Scientist: The target is an arthropod calponin-homology (CH) domain-containing protein, and the binder is a 72-residue minibinder.

Target sequence: MAHYGIQAAVTAKTLSKRSPQVEKAVVDWVYETIGEPVPEGSFEDVLRDGVALCKLINKLKPGAVDKIATGGSGYVLMENINKFIKAAQDYGVAHDQLFRTVDLYEKKNIPEVTGGIIAVARIVSGKADYTGPQLDKWVFANN

Starting design: GLSMLERVMREVAAMTRAQLDAYLDEEIRILESPEMDKAPGPPPPFEVYLFLKEEYLESRARRAAAGGPPNQ

Modelled complex:
């Protein structure tokens, strides 16, 4: 198919709907980076409590999140997610690339969550001294 | 009318230190308990929780700095 305005519009918008292939690559990268096996469940389920995301940002910048809760009410889990979002901003993710806590916890906008994590991975890919796992390059080409 | 956050902020501001410390300890305990997910009725917005949690952490830091007994 020839390249024209339709292709440009698709490549200019990172994600307007879910992509199982992108979601798998992102989850695999998150869990590989933190050194843990991927749990059973969907993209949003394995990330919902914010624990893996907080561990991710702590691996990239030690001490970015001081306490990660592993139990309690939804408020406690949403606090984990909120801490990740703030730490990702401090790590260099632009505000408009991030997601809201409810986008993940209440599943309001999973593509935004995926995009925010990809934004973290993109910053990491530009760091010459980073020796950990990289998100597959094809993900950046499409997002 | 005032939003729920604005009403909570005003109530907290009106408390004595002793009232506030006791209120925050109990309220955060309830909000963070797994049983909160099963409570009837609409839960407070996340922004109300964040406000109360910040006040709670400040209260605990203040009590620890003053040498007060840890909340048992």
């Amino acid at each position: 198919m020839a390249h024209y305005g339709i292709q440009a519009a698709v490549t200019a918008k990172t994600l307007s709907k879910r992509s199982p292939q992108v979601e798998k690559a992102v989850v695999d990268w998150v869990y590989e980076t933190i050194g843990e096996p991927v749990p059973e469940g969907s993209f949003e389920d394995v990330l919902r409590d914010g624990v893996a995301l907080c561990k991710l940002i702590n691996k990239l910048k030690p001490g970015a999140v001081d306490k990660i809760a592993t139990g309690g009410s939804g408020y406690v889990l949403m606090e984990n997610i909120n801490k990740f979002i703030k730490a990702a901003q401090d790590y260099g993710v632009a505000h408009d690339q991030l997601f809201r806590t409810v986008d993940l916890y209440e599943k309001k906008n999973i593509p935004e969550v995926t995009g925010g994590i990809i934004a973290v991975a993109r910053i990491v890919s530009g760091k010459a001294d980073y020796t950990g796992p990289q998100l597959d390059k094809w993900v950046f080409a499409n997002n | 009318g005032l939003s729920m956050l604005e009403r909570v902020m005003r109530e907290v501001a009106a408390m004595t230190r002793a009232q506030l410390d006791a209120y925050l300890d109990e309220e955060i305990r309830i909000l963070e308990s797994p049983e909160m997910d099963k409570a009837p009725g609409p839960p407070p917005p996340f922004e109300v929780y964040l406000f109360l949690k910040e006040e709670y952490l400040e209260s605990r830091a203040r009590r620890a700095a003053a040498g007060g007994p840890p909340n048992q």

How does it sit?

Colleague: Every structure and binding effect here is a prediction, not a measurement. The binder covers the target's G72 and S73 loop and the following helix. Binder L31 and E32 hydrogen-bond through their backbones to S73 and rest against Y75 and V76 respectively, with E32 near the like-charged E79. P34 meets target G72, M36 lies against Y75, and D37 touches S73 and bonds to the G74 backbone. P44's backbone bonds to Y75. On binder helix 4, F46 contacts target M78, E79, N82 and T101, Y49 touches Y75 and bonds to E79, and K53 forms a salt bridge with E79.

Scientist: Each step is compared with the parent, the best design so far. What about M36I, at the helix 3 methionine lying against target Y75?

Colleague: It is far inferior by the score, and the binder can no longer be placed reliably. Branched isoleucine may lack methionine's flexible reach toward the ring.

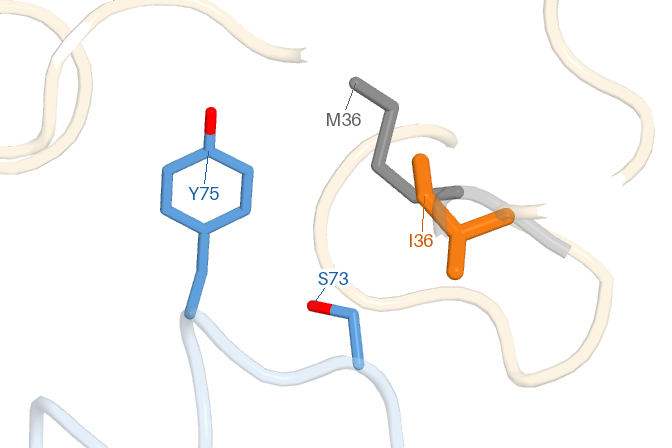
M36I overlaid on the parent's pose near target S73 and Y75, with the old side chain gray, the new one orange and target residues blue. The close-ups each come from a single predicted structure, whose polar contacts are dashed; the description keeps to bonds found in a majority of the models.

Scientist: P40N replaces a loop proline with no lasting target contact. What happens?

Colleague: Computed binding stays about level. Asparagine finds no partner either, and P40 stays.

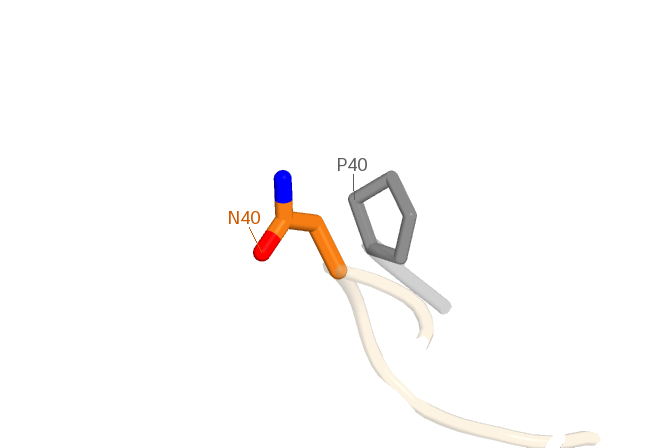
P40N, with no target residue close enough to draw.

Scientist: And Y49F? That tyrosine touches target Y75 and E79 and hydrogen-bonds to E79.

Colleague: The swap is expected to enhance affinity and joins the parent. Phenylalanine keeps both contacts without the bond. Perhaps the hydroxyl gains too little from E79 to repay the loss of surrounding water.

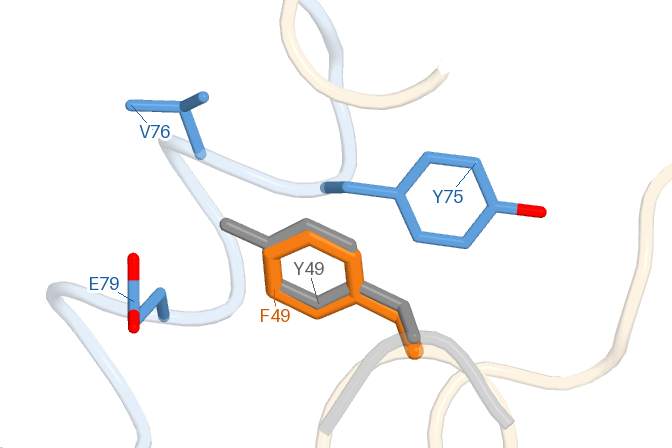
Y49F beside target Y75, V76 and E79.

Scientist: A39R changes a loop alanine that makes no regular contact with the target.

Colleague: Computed binding goes up, so R39 is kept. Arginine makes no regular contact either, which leaves the gain unexplained.

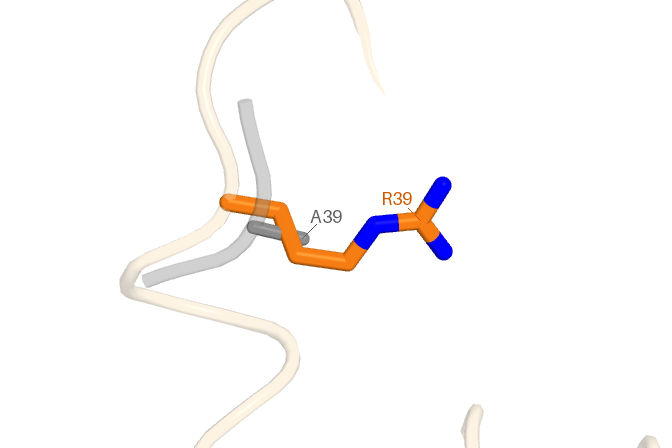
A39R, with no target residue within drawing range.

Scientist: What does K53Q do to the lysine's salt bridge with target E79?

Colleague: It is expected to reduce affinity sharply. Glutamine hydrogen-bonds to E79, but binder F49 loses touch with that residue. A neutral bond seems a poor substitute for a charge pair.

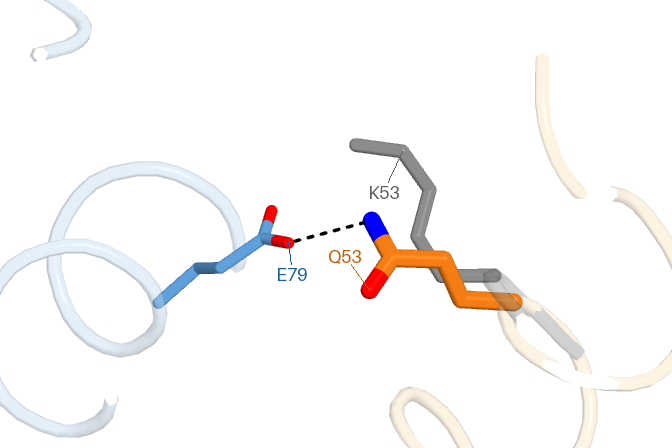
K53Q beside target E79.

Scientist: L50Y is on helix 4, where leucine only grazes target N82.

Colleague: That is expected to hurt badly, and no dependable pose emerges. Tyrosine may be too bulky for this edge of the interface.

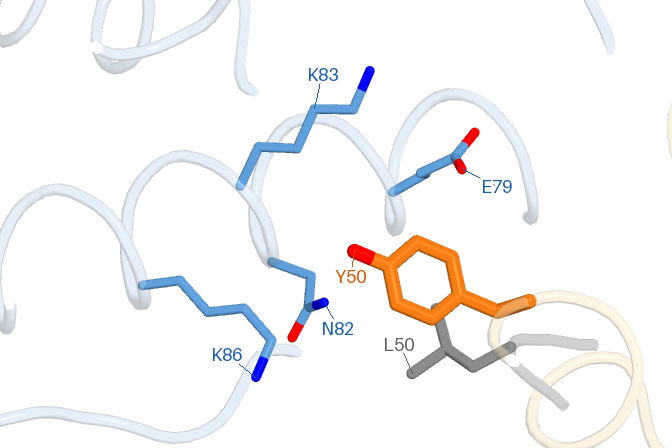
L50Y overlaid on the parent's pose near target E79, N82, K83 and K86.

Scientist: F49Y restores the hydroxyl to the ring against target Y75 and E79. How does it fare with R39 present?

Colleague: It is inferior by the score. The E79 hydrogen bond returns and binder L50 settles against N82, yet both comparisons favor phenylalanine. An extra bond need not be a net gain, and F49 stays.

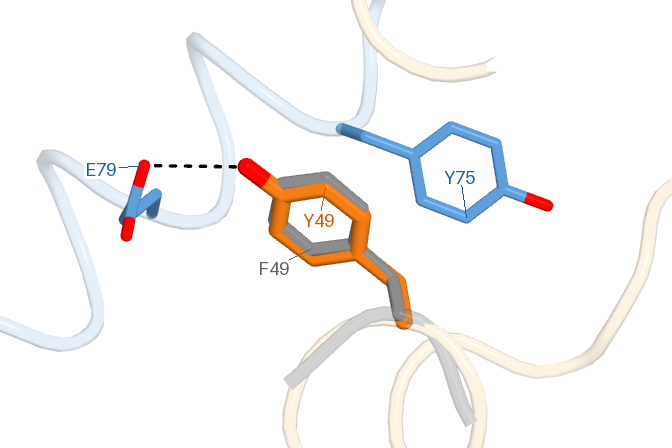
F49Y beside target Y75 and E79.

Scientist: What about P45F, at a loop proline that just brushes target Y75?

Colleague: Computed binding drops steeply, with the binder's placement uncertain. Proline restricts the backbone, so it may be shaping the loop that leads into F46.

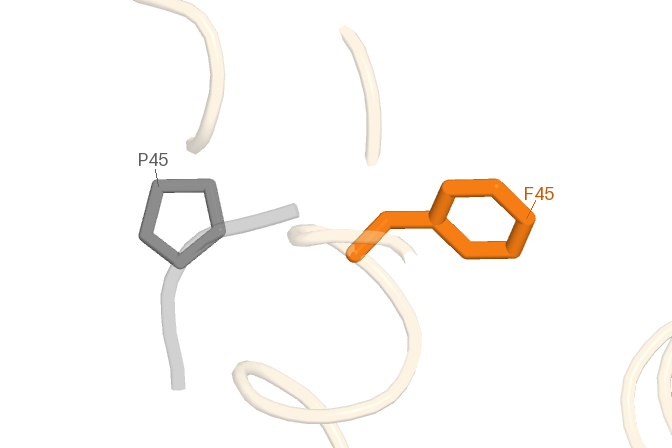
P45F overlaid on the parent's pose, with no target residue close enough to draw.

Scientist: P44V changes its neighbor, whose backbone bonds to target Y75.

Colleague: By the score, the two are about equal, and P44 remains. Valine preserves the bond, while binder K53 gains some packing against E79. The tolerance probably reflects a contact made through the backbone.

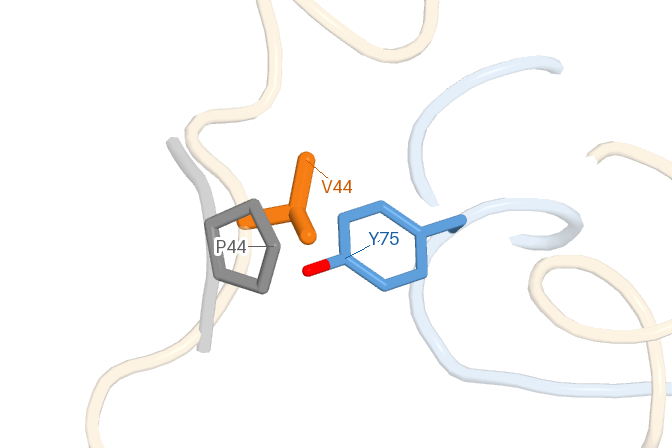
P44V beside target Y75.

Scientist: And D37S, where aspartate touches target S73 and bonds to the G74 backbone?

Colleague: A large drop in affinity is predicted. Serine holds neither contact, and new ones from binder M36 to S73 and P44 to Y75 do not compensate. It is probably too short to reach.

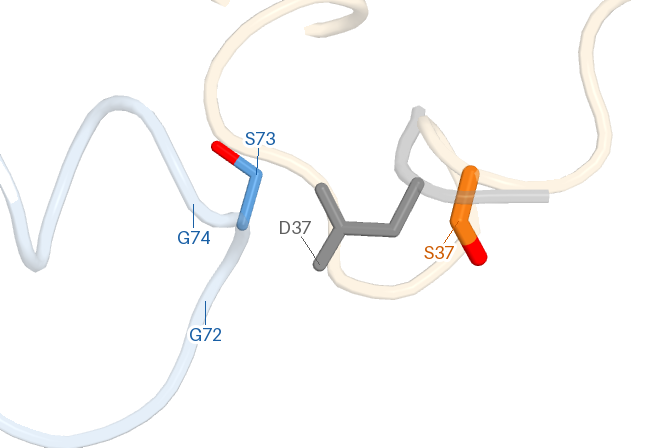
D37S beside target G72, S73 and G74.

Scientist: K53E reverses the charge of the lysine paired with target E79.

Colleague: Computed binding goes down a long way. Two negative groups now sit together and presumably repel. Along with K53Q, this suggests the position needs positive charge.

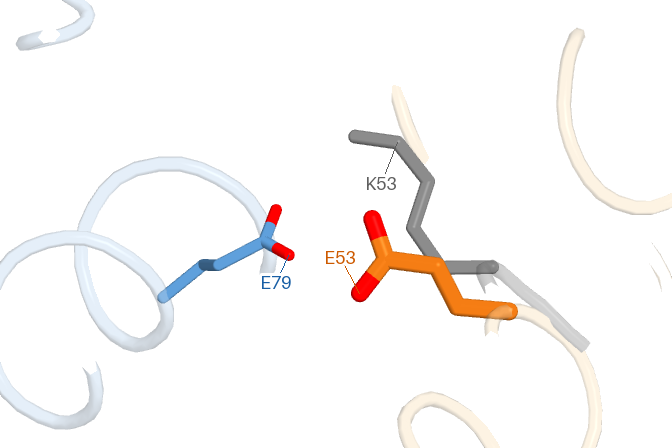
K53E beside target E79.

Scientist: D37E keeps the charge of the aspartate that meets target S73 and G74, but adds a carbon. What follows?

Colleague: It is expected to hurt greatly. Glutamate only skims G74 and loses the hydrogen bond, though binder P44 gains contact with Y75. With shorter and longer replacements both losing, aspartate's exact reach appears to matter.

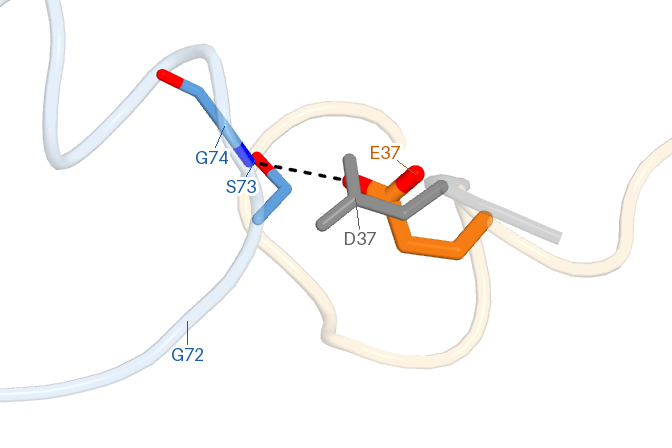
D37E beside target G72, S73 and G74.

Scientist: P45W puts tryptophan at the proline that lightly touches target Y75.

Colleague: The variant is much inferior by the score and has no trustworthy pose. As with phenylalanine, either the lost rigidity or the added bulk could be responsible.

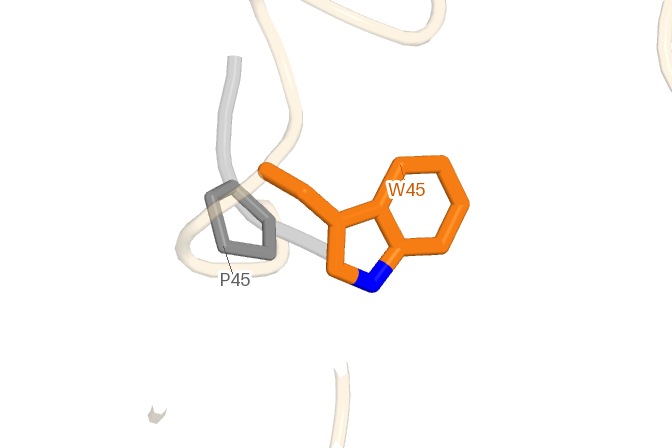
P45W overlaid on the parent's pose, with no target residue within drawing range.

Scientist: This step combines L31W, M36L and F46Y. L31 bonds to target S73, both L31 and M36 lie against Y75, and F46 meets M78, E79, N82 and T101.

Colleague: Together they are expected to reduce affinity severely, and the arrangement becomes uncertain. The swaps may disturb the fit around Y75 or M78, but none can be singled out.

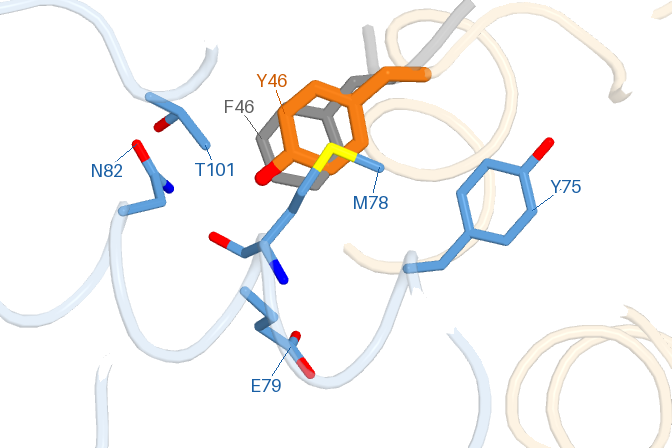
F46Y among target Y75, M78, E79, N82 and T101.

Scientist: What about P43H, E55Q and L57D together? Loop P43 grazes target Y75, while the two helix 4 residues have no lasting target contact.

Colleague: The combination is expected to help and becomes the parent. Histidine still only grazes Y75, and Q55 and D57 find no steady partners. The contacts neither explain the gain nor show which swap supplies it.

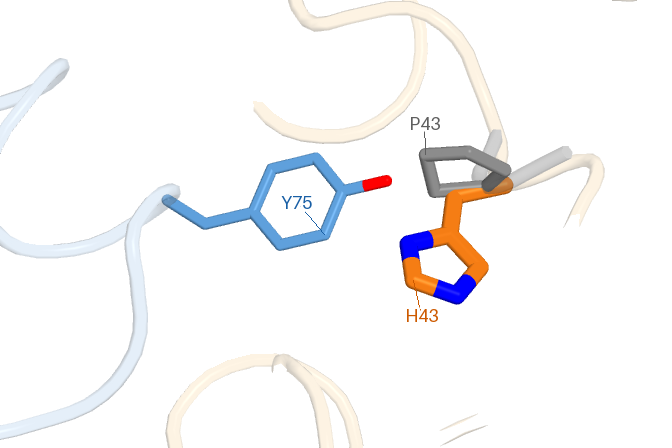
P43H beside target Y75.

Scientist: Then P34L, H43Y and P44Y? P34 meets target G72, H43 brushes Y75, and P44's backbone bonds to Y75.

Colleague: Computed binding falls heavily, leaving no reliable placement. Losing two prolines while adding bulk may distort this stretch, though the swaps cannot be judged separately.

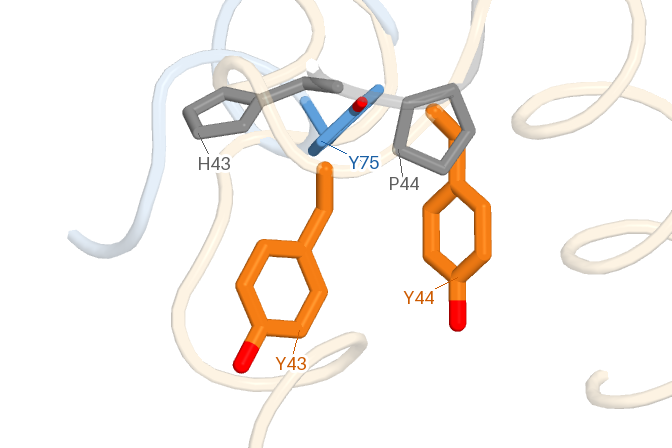
H43Y and P44Y overlaid on the parent's pose near target Y75.

Scientist: And H43L alone, at that light contact with target Y75?

Colleague: It is inferior by the score, so H43 stays. Leucine touches Y75 just as lightly, and the contacts offer no reason for the preference.

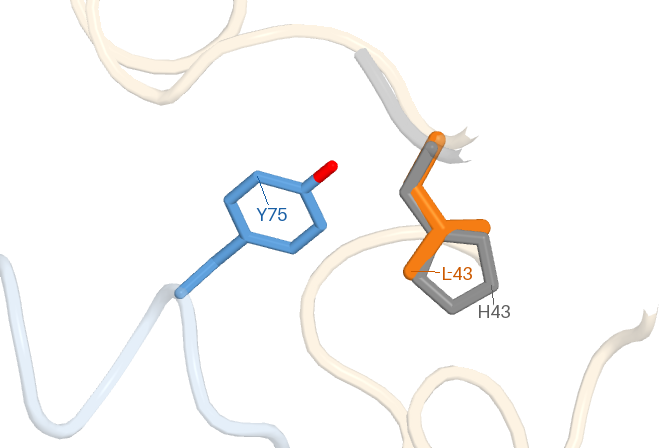
H43L beside target Y75.

Scientist: F46E replaces the ring that contacts target M78, E79, N82 and T101.

Colleague: It is expected to reduce affinity drastically, and the pose is no longer dependable. Glutamate probably sacrifices broad nonpolar contact while bringing negative charge near E79.

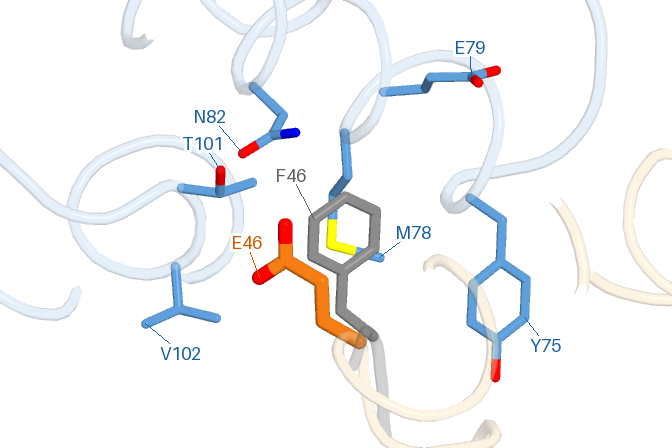
F46E overlaid on the parent's pose among target Y75, M78, E79, N82, T101 and V102.

Scientist: Which design is best overall?

Colleague: The one carrying A39R, P43H, Y49F, E55Q and L57D. It is far superior to the start by the score, with a confidently predicted interface.

Final design: GLSMLERVMREVAAMTRAQLDAYLDEEIRILESPEMDKRPGPHPPFEVFLFLKEQYDESRARRAAAGGPPNQ

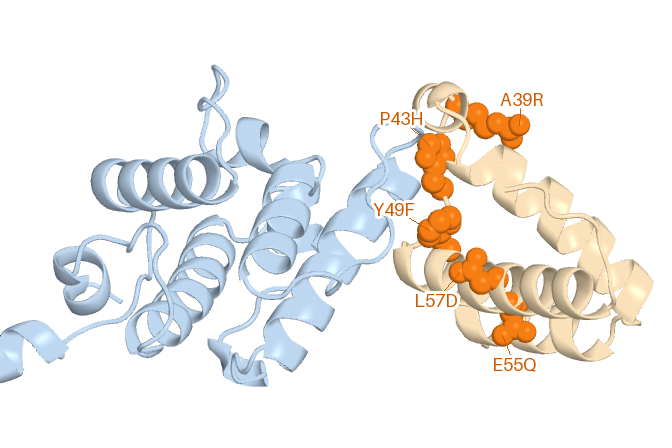
The whole final complex, with the target pale blue, the binder pale orange and side chains that differ from the start as orange spheres.

Scientist: So what does this target want from a binder?

Colleague: The predictions favor nonpolar side chains around target Y75, namely binder L31, a flexible M36 and phenylalanine over tyrosine at 49. They favor the F46 ring against target M78, E79, N82 and T101, aspartate at 37 to reach the G74 backbone, and positive K53 opposite E79. Backbone bonds from binder 31, 32 and 44 persist in the best design. R39, and H43 with Q55 and D57, are favored for reasons the contacts do not reveal.

They argue against isoleucine at 36, a shorter or longer side chain at 37, large rings at 45 or 50, leucine at 43, acid at 46, and a neutral or negative residue at 53.